The target is an acyl-CoA dehydrogenase from Enterobacterales.

Target sequence: MKKIVLTLLLASSFTMAHAGEYVKRNGALSLLTGNGTAEFSINASHGNASGVCNMEGIAESVGAGTGQRNRWAFSDSSSACVAVISELKDGSVNVMTRSCENYCGVSAAGSMDGRYKKK

Starting binder: QRKASASEKERELNIRKGRQLLELVREEDGDDPDFTKDQEIKFLRALPIFDLNPEVLEAFLAAYADLQ

Predicted structure:
């Protein structure tokens, strides 16, 4: 059963998935984390109906900094869009993006960035 | 039609993404005395955009070593 000790990973993957919903003014973030990745979905705006950003992807775990529980980096496969998603020790999540305007309507660029708090 | 040309465009895009990611992490960790050059290099090596192309990573690091 050497062998099926590998099935430990399957069970661990299922039990290690952590889902969370987070909000900020005019924005919402969903995370599903586990096994070195964060599957995310972000919807945000500047709050004046000038358009919205909608971005989904899979970010890879990278080294956490001081005051952080986790940090993930996202790199879009077809554009220069990148994001850093950082879970802080108080449970909030910070999002920073660069070159992600293609995920946003007119005048909504930048609205995904900021600190999201657990609902 | 040159394979090197298509590979160069992908390399340039990955370098831009790596630069942007490093800038974001520096924005976050810039005040932390534990965020050293070694930690920056470990971060960059973990990025999938460099994982498959170590020579691209080395070129990236050489360009950034002179800017510090």

All structures here were computed rather than measured, so every effect on binding is a prediction.

Round 1 made L13E/L24D/V25I/L47F in the starting binder, the first template, and predicted binding was far weaker. Binder L24 had rested against target V84, M96, T97 and R98, and binder L13 against target S79 and A80. The mutant could not be placed reliably. Burying a charge at position 24 may have been costly, though the mutations were not tested separately.

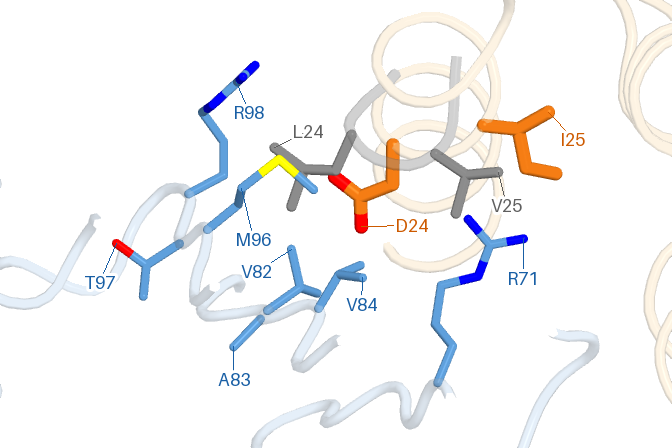
L24D/V25I overlaid on the template's pose near target R71, V84, M96 and R98, with old side chains gray, new ones orange and target residues blue. In every panel, a dashed line is a polar contact in that particular model; the discussion ignores those that don't recur across predictions.

Round 2, L21W/V25I/E28L/D32Q, gave a large predicted loss. Binder L21 had touched target A73 and V82, while binder E28 had hydrogen-bonded to target Q68 and S86 and formed a salt bridge with target R71. No dependable binding mode emerged. Leucine cannot make those polar bonds, and tryptophan may have been too bulky.

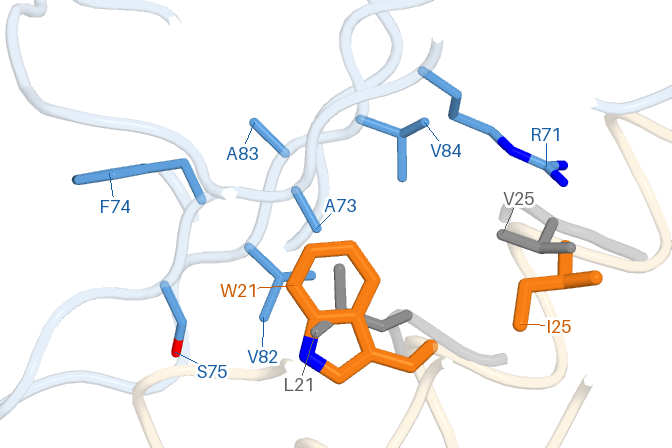
L21W/V25I beside target R71, A73, V82 and V84.

In round 3, K17E/V25A/E27Q/E28K was predicted to be strongly deleterious. Binder K17 had hydrogen-bonded to target S75 and the D76 backbone, and binder E27 and E28 had paired with target R98 and R71, respectively. The new arrangement was uncertain, but reversing the charges at 17 and 28 plausibly upset this network.

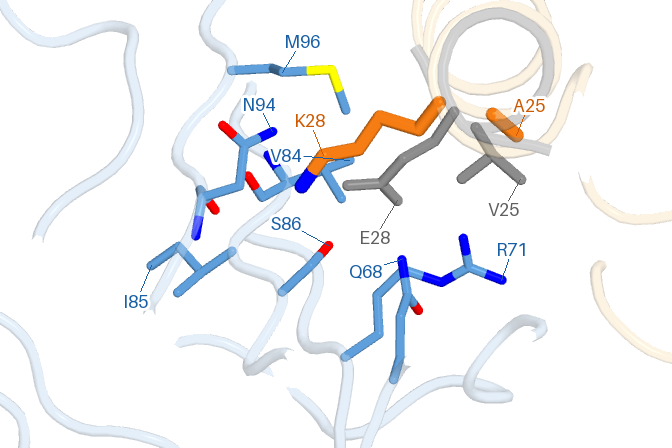
E28K/V25A overlaid on the template's pose near target Q68, R71 and S86.

Round 4 tried R16S/L21F/V25D/D32N, and predicted binding fell sharply. In the template, binder R16 and D32 hydrogen-bonded to target S99 and T66, respectively, and binder V25 leaned on target R71. Replacing that valine with a charged group may have hurt, but without a trustworthy model of the complex the cause stayed open.

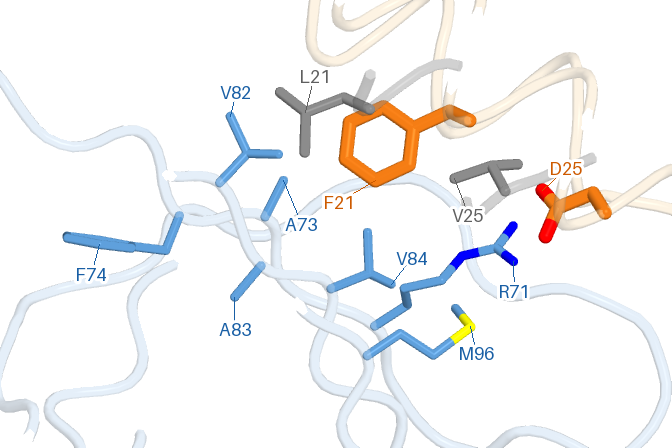
L21F/V25D overlaid on the template's pose near target R71, A73 and V82.

With L13Q/K17D/E23K/F43K in round 5, predicted binding was again much weaker. Binder L13 had covered target S79 and A80, and binder F43 had met target V62; both became polar. Charge reversals also hit binder K17 and E23, the latter a partner of target R98. The binder found no convincing position, perhaps because packing and polar contacts suffered together.

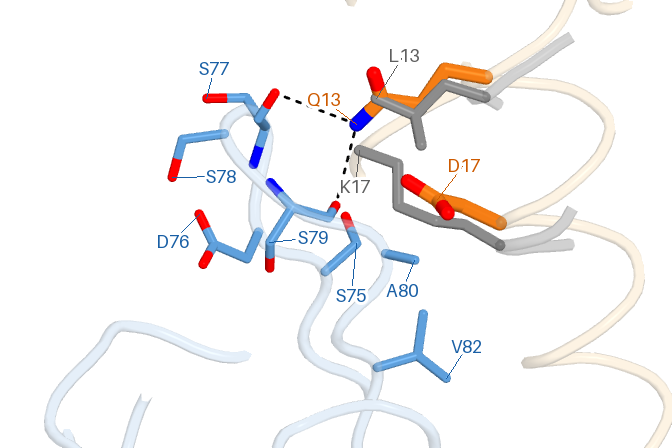
K17D/L13Q with target S75, D76, S79 and A80.

Round 6 introduced K17L/Q20W/D29E/D32S, a large predicted loss. Binder L17 still lay against target A80 and V82 but lacked lysine's hydrogen bonds. Likewise, binder W20 touched target A80, R98 and S99 without glutamine's bonds to the A80 backbone and S99. Binder E29 kept the salt bridge to target R71, while binder S32 only grazed target T66. Packing apparently could not make up for the missing hydrogen bonds.

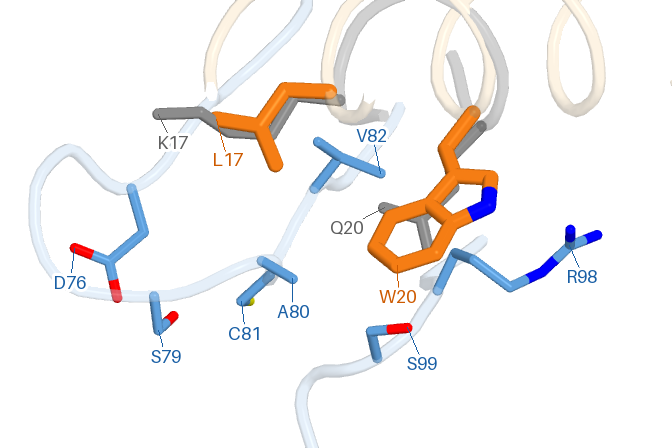
K17L/Q20W with target D76, A80, V82, R98 and S99.

R16A/L24N/D32N, in round 7, was predicted to be highly deleterious. Binder R16 had contacted target A80 and S99, and binder L24 had sat on the hydrophobic patch at target V84 and M96. The mutant's placement was unresolved. As in round 1, a polar group at 24 probably suited that patch poorly.

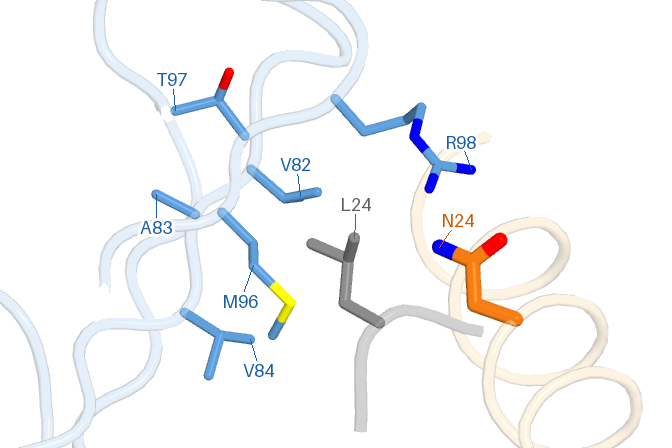
L24N overlaid on the template's pose near target V84, M96, T97 and R98.

Round 8 tested V25F/E27K/E28K, which weakened predicted binding. Binder F25 still touched target R71, but binder K27 put a positive charge near target R98 where a salt bridge had been, and binder K28 made no lasting contact. The links from binder D29 to target R71 and binder D32 to target T66 also disappeared. Lysines seemed a poor match for this arginine-bearing surface.

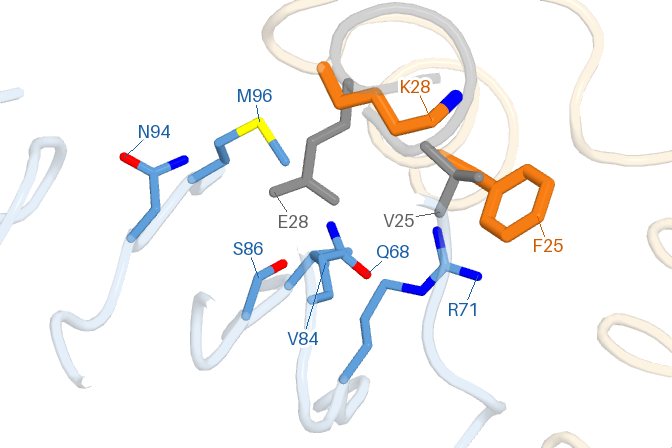
E28K/V25F with target Q68, R71, S86 and M96.

Round 9 brought R16Q/L21M/D29L/L47V and a predicted loss. Binder M21 added target V84 to its contacts with A73 and V82. However, binder Q16 lacked the hydrogen bond to target S99, and binder L29 gave up the salt bridge to target R71. Those polar losses may have outweighed the added packing.

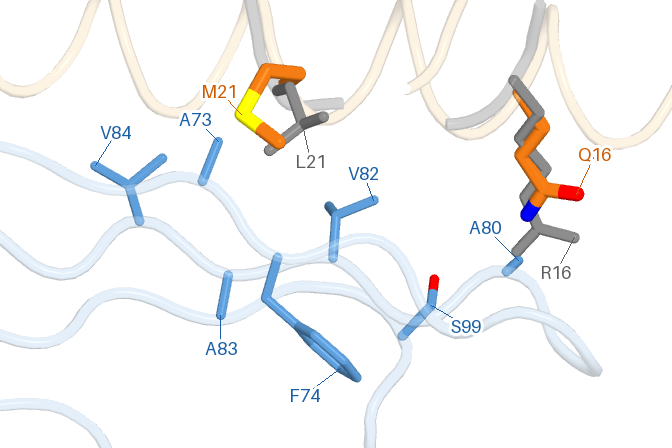
L21M/R16Q with target A73, A80, V82, V84 and S99.

In round 10, K17A/L24A/E28I/D29P left predicted binding far weaker. The mutations removed binder K17's hydrogen-bonding group, most of the leucine over target V84 and M96, and the acids facing target R71. Proline can also distort a helix. Any of these could explain why no reliable complex was obtained.

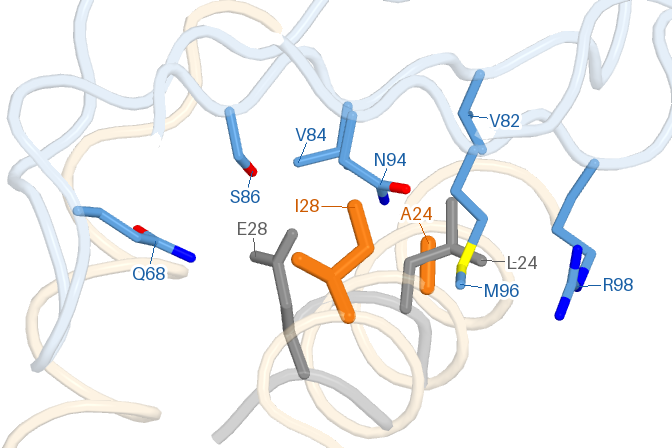
E28I/L24A with target Q68, V84, S86, M96 and R98.

Round 11, L13K/E23K/L24I/V25F, was predicted to be deleterious. Binder K13 gained a hydrogen bond to the target S77 backbone, and binder F25 reached target V62 and V84. Against that, binder I24 lost target T97, binder K23 no longer paired with target R98, and binder Q20 lost its bond to the target A80 backbone. Binder F43 also left target V62, suggesting that new contacts came at the expense of existing ones.

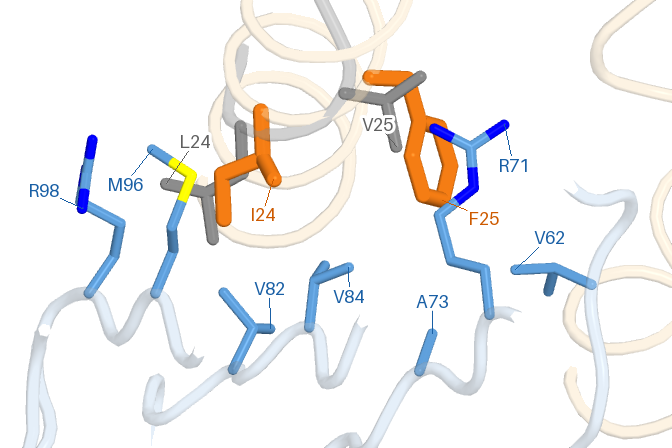
L24I/V25F with target V62, R71, V84, M96 and R98.

Q20T/E23W/D32N/P48A followed in round 12, with weaker predicted binding. Binder T20 touched target V82 and R98 but, perhaps being too short, did not reproduce glutamine's hydrogen bonds. Binder W23 only brushed target R98, which lost its salt bridges to binder positions 23 and 27. Binder N32 and A48 preserved the contacts with target T66 and E60.

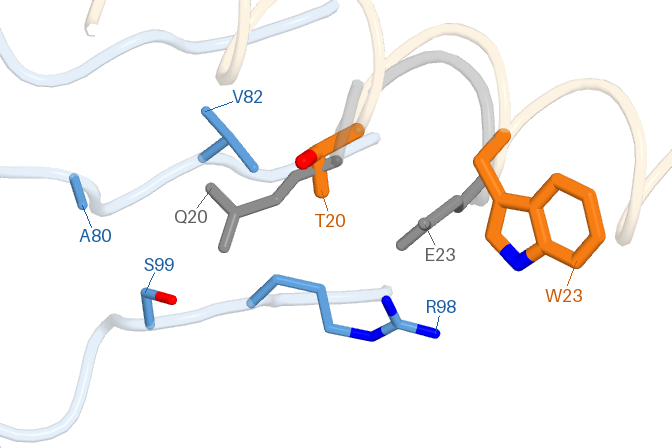
Q20T/E23W with target A80, V82, R98 and S99.

Round 13 made V25L/D29E/V56D, which was predicted to be beneficial and became the template. Binder E29 retained the salt bridge to target R71, binder L25 touched that arginine less than valine had, and position 56 stayed off the interface. Elsewhere, binder A46 met target V62, and binder E23 lost its pairing with target R98. These contacts did not clearly explain the gain.

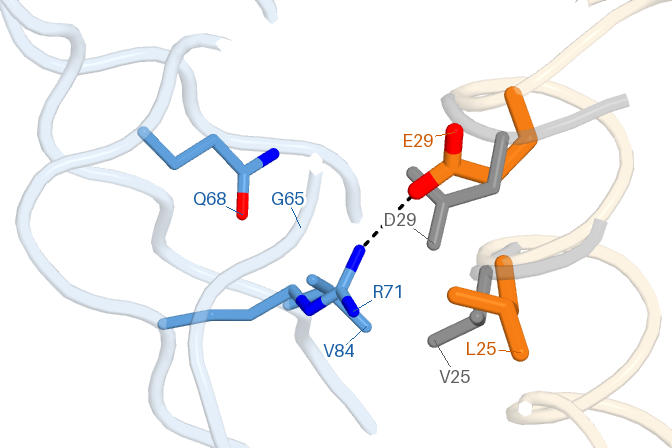
D29E/V25L with target G65, Q68, R71 and V84.

Round 14 added K17M/L24Q/E27P/A46I to the new template, for a large predicted loss. Binder K17 had bonded to the target D76 backbone, binder L24 had covered target V84 and M96, and binder E27 had paired with target R98. No credible binding mode remained. Losing these interactions, along with placing proline in the first helix, was a plausible cause.

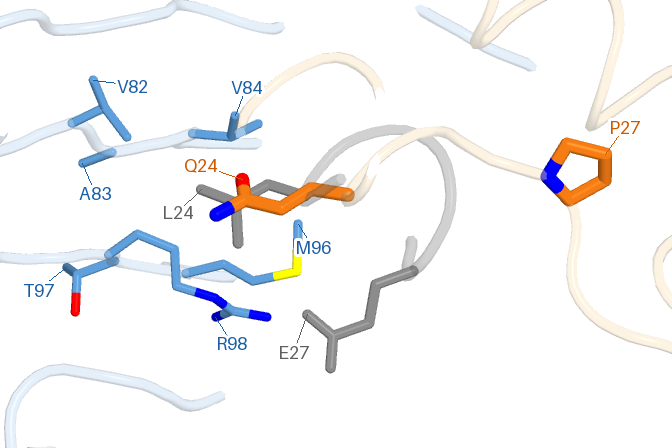
L24Q/E27P overlaid on the template's pose near target V84, M96, T97 and R98.

In round 15, L21F/E23L/D32Y/D38R made predicted binding stronger and was carried forward as the template. Where binder L21 had touched only target V82, F21 spread across target A73, S75, V82 and V84. Binder L23 and Y32 turned glancing contacts with target R98 and T66, respectively, into packing, while binder R38 made no steady contact. Binder E29 gained contact with target G65 and hydrogen bonds to T66, although binder E27 lost its salt bridge. Broader packing probably helped, but no single mutation could be credited, and L21F had also been part of round 4's predicted loss.

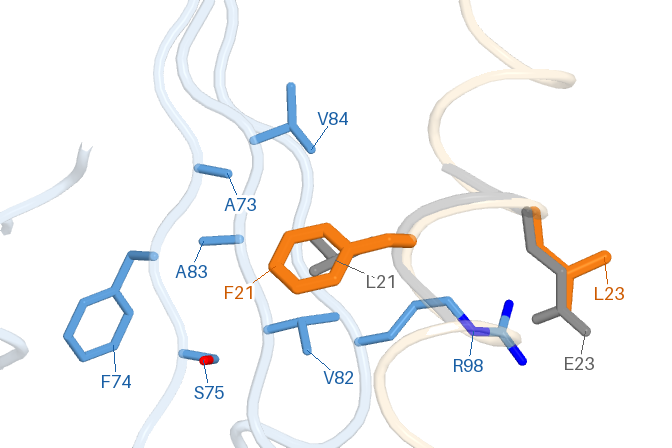
L21F/E23L with target A73, S75, V82, V84 and R98.

Round 16 tried L24I/R45D/P48R, and predicted binding was weaker. Binder I24 kept leucine's partners and added target V82. Binder D45 and R48 bonded to the target backbone at G63 and S61, respectively, though proline's contact with target E60 was gone. Binder F21 gained target V62 but lost S75 and V82, a shift that may have cost more than the new bonds returned.

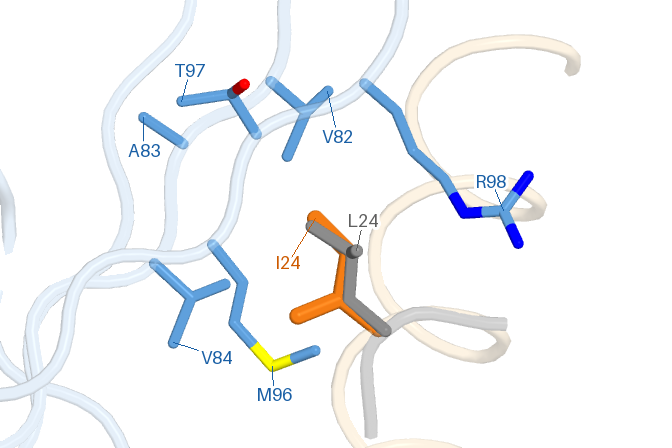
L24I with target V82, V84, M96, T97 and R98.

The best design came from round 15. It carried L21F/E23L/V25L/D29E/D32Y/D38R/V56D, and its predicted binding was far stronger than the starting binder's.

Final binder: QRKASASEKERELNIRKGRQFLLLLREEEGDYPDFTKRQEIKFLRALPIFDLNPEDLEAFLAAYADLQ

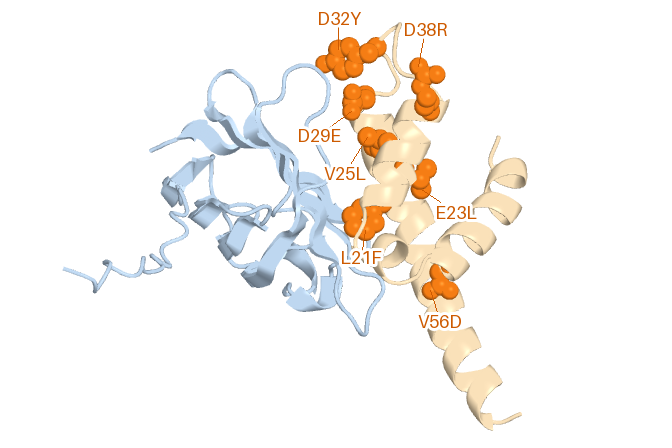
The final complex, with the target pale blue, the binder pale orange and side chains that differ from the start as orange spheres.

For this target, the predictions favored a helix with a hydrophobic center and polar anchors on either side. At the center, binder L24 covered target V84, M96, T97 and R98, and binder F21 covered target A73, S75, V82 and V84. On one side, binder K17 and Q20 supplied long hydrogen-bonding side chains for the target loops at D76, A80 and S99. On the other, the acidic binder E28 and E29 paired with target R71 and bonded to target Q68, S86 and T66. Around the rim, largely nonpolar side chains added packing: binder L13 on target S78 to A80, binder L23 on target R98, binder Y32 on target T66, binder F43 and A46 on target V62, and binder P48 on target E60. Salt bridges to target R98 appeared dispensable.

The predictions disfavored designs with small or polar residues at binder position 24, and even those with isoleucine there fared worse. They also disfavored replacing binder K17, Q20 or E28, removing the acid at 29, pointing lysines toward the target's arginines, and putting proline in the main helix. Because every round combined mutations, these preferences are inferences from recurring patterns.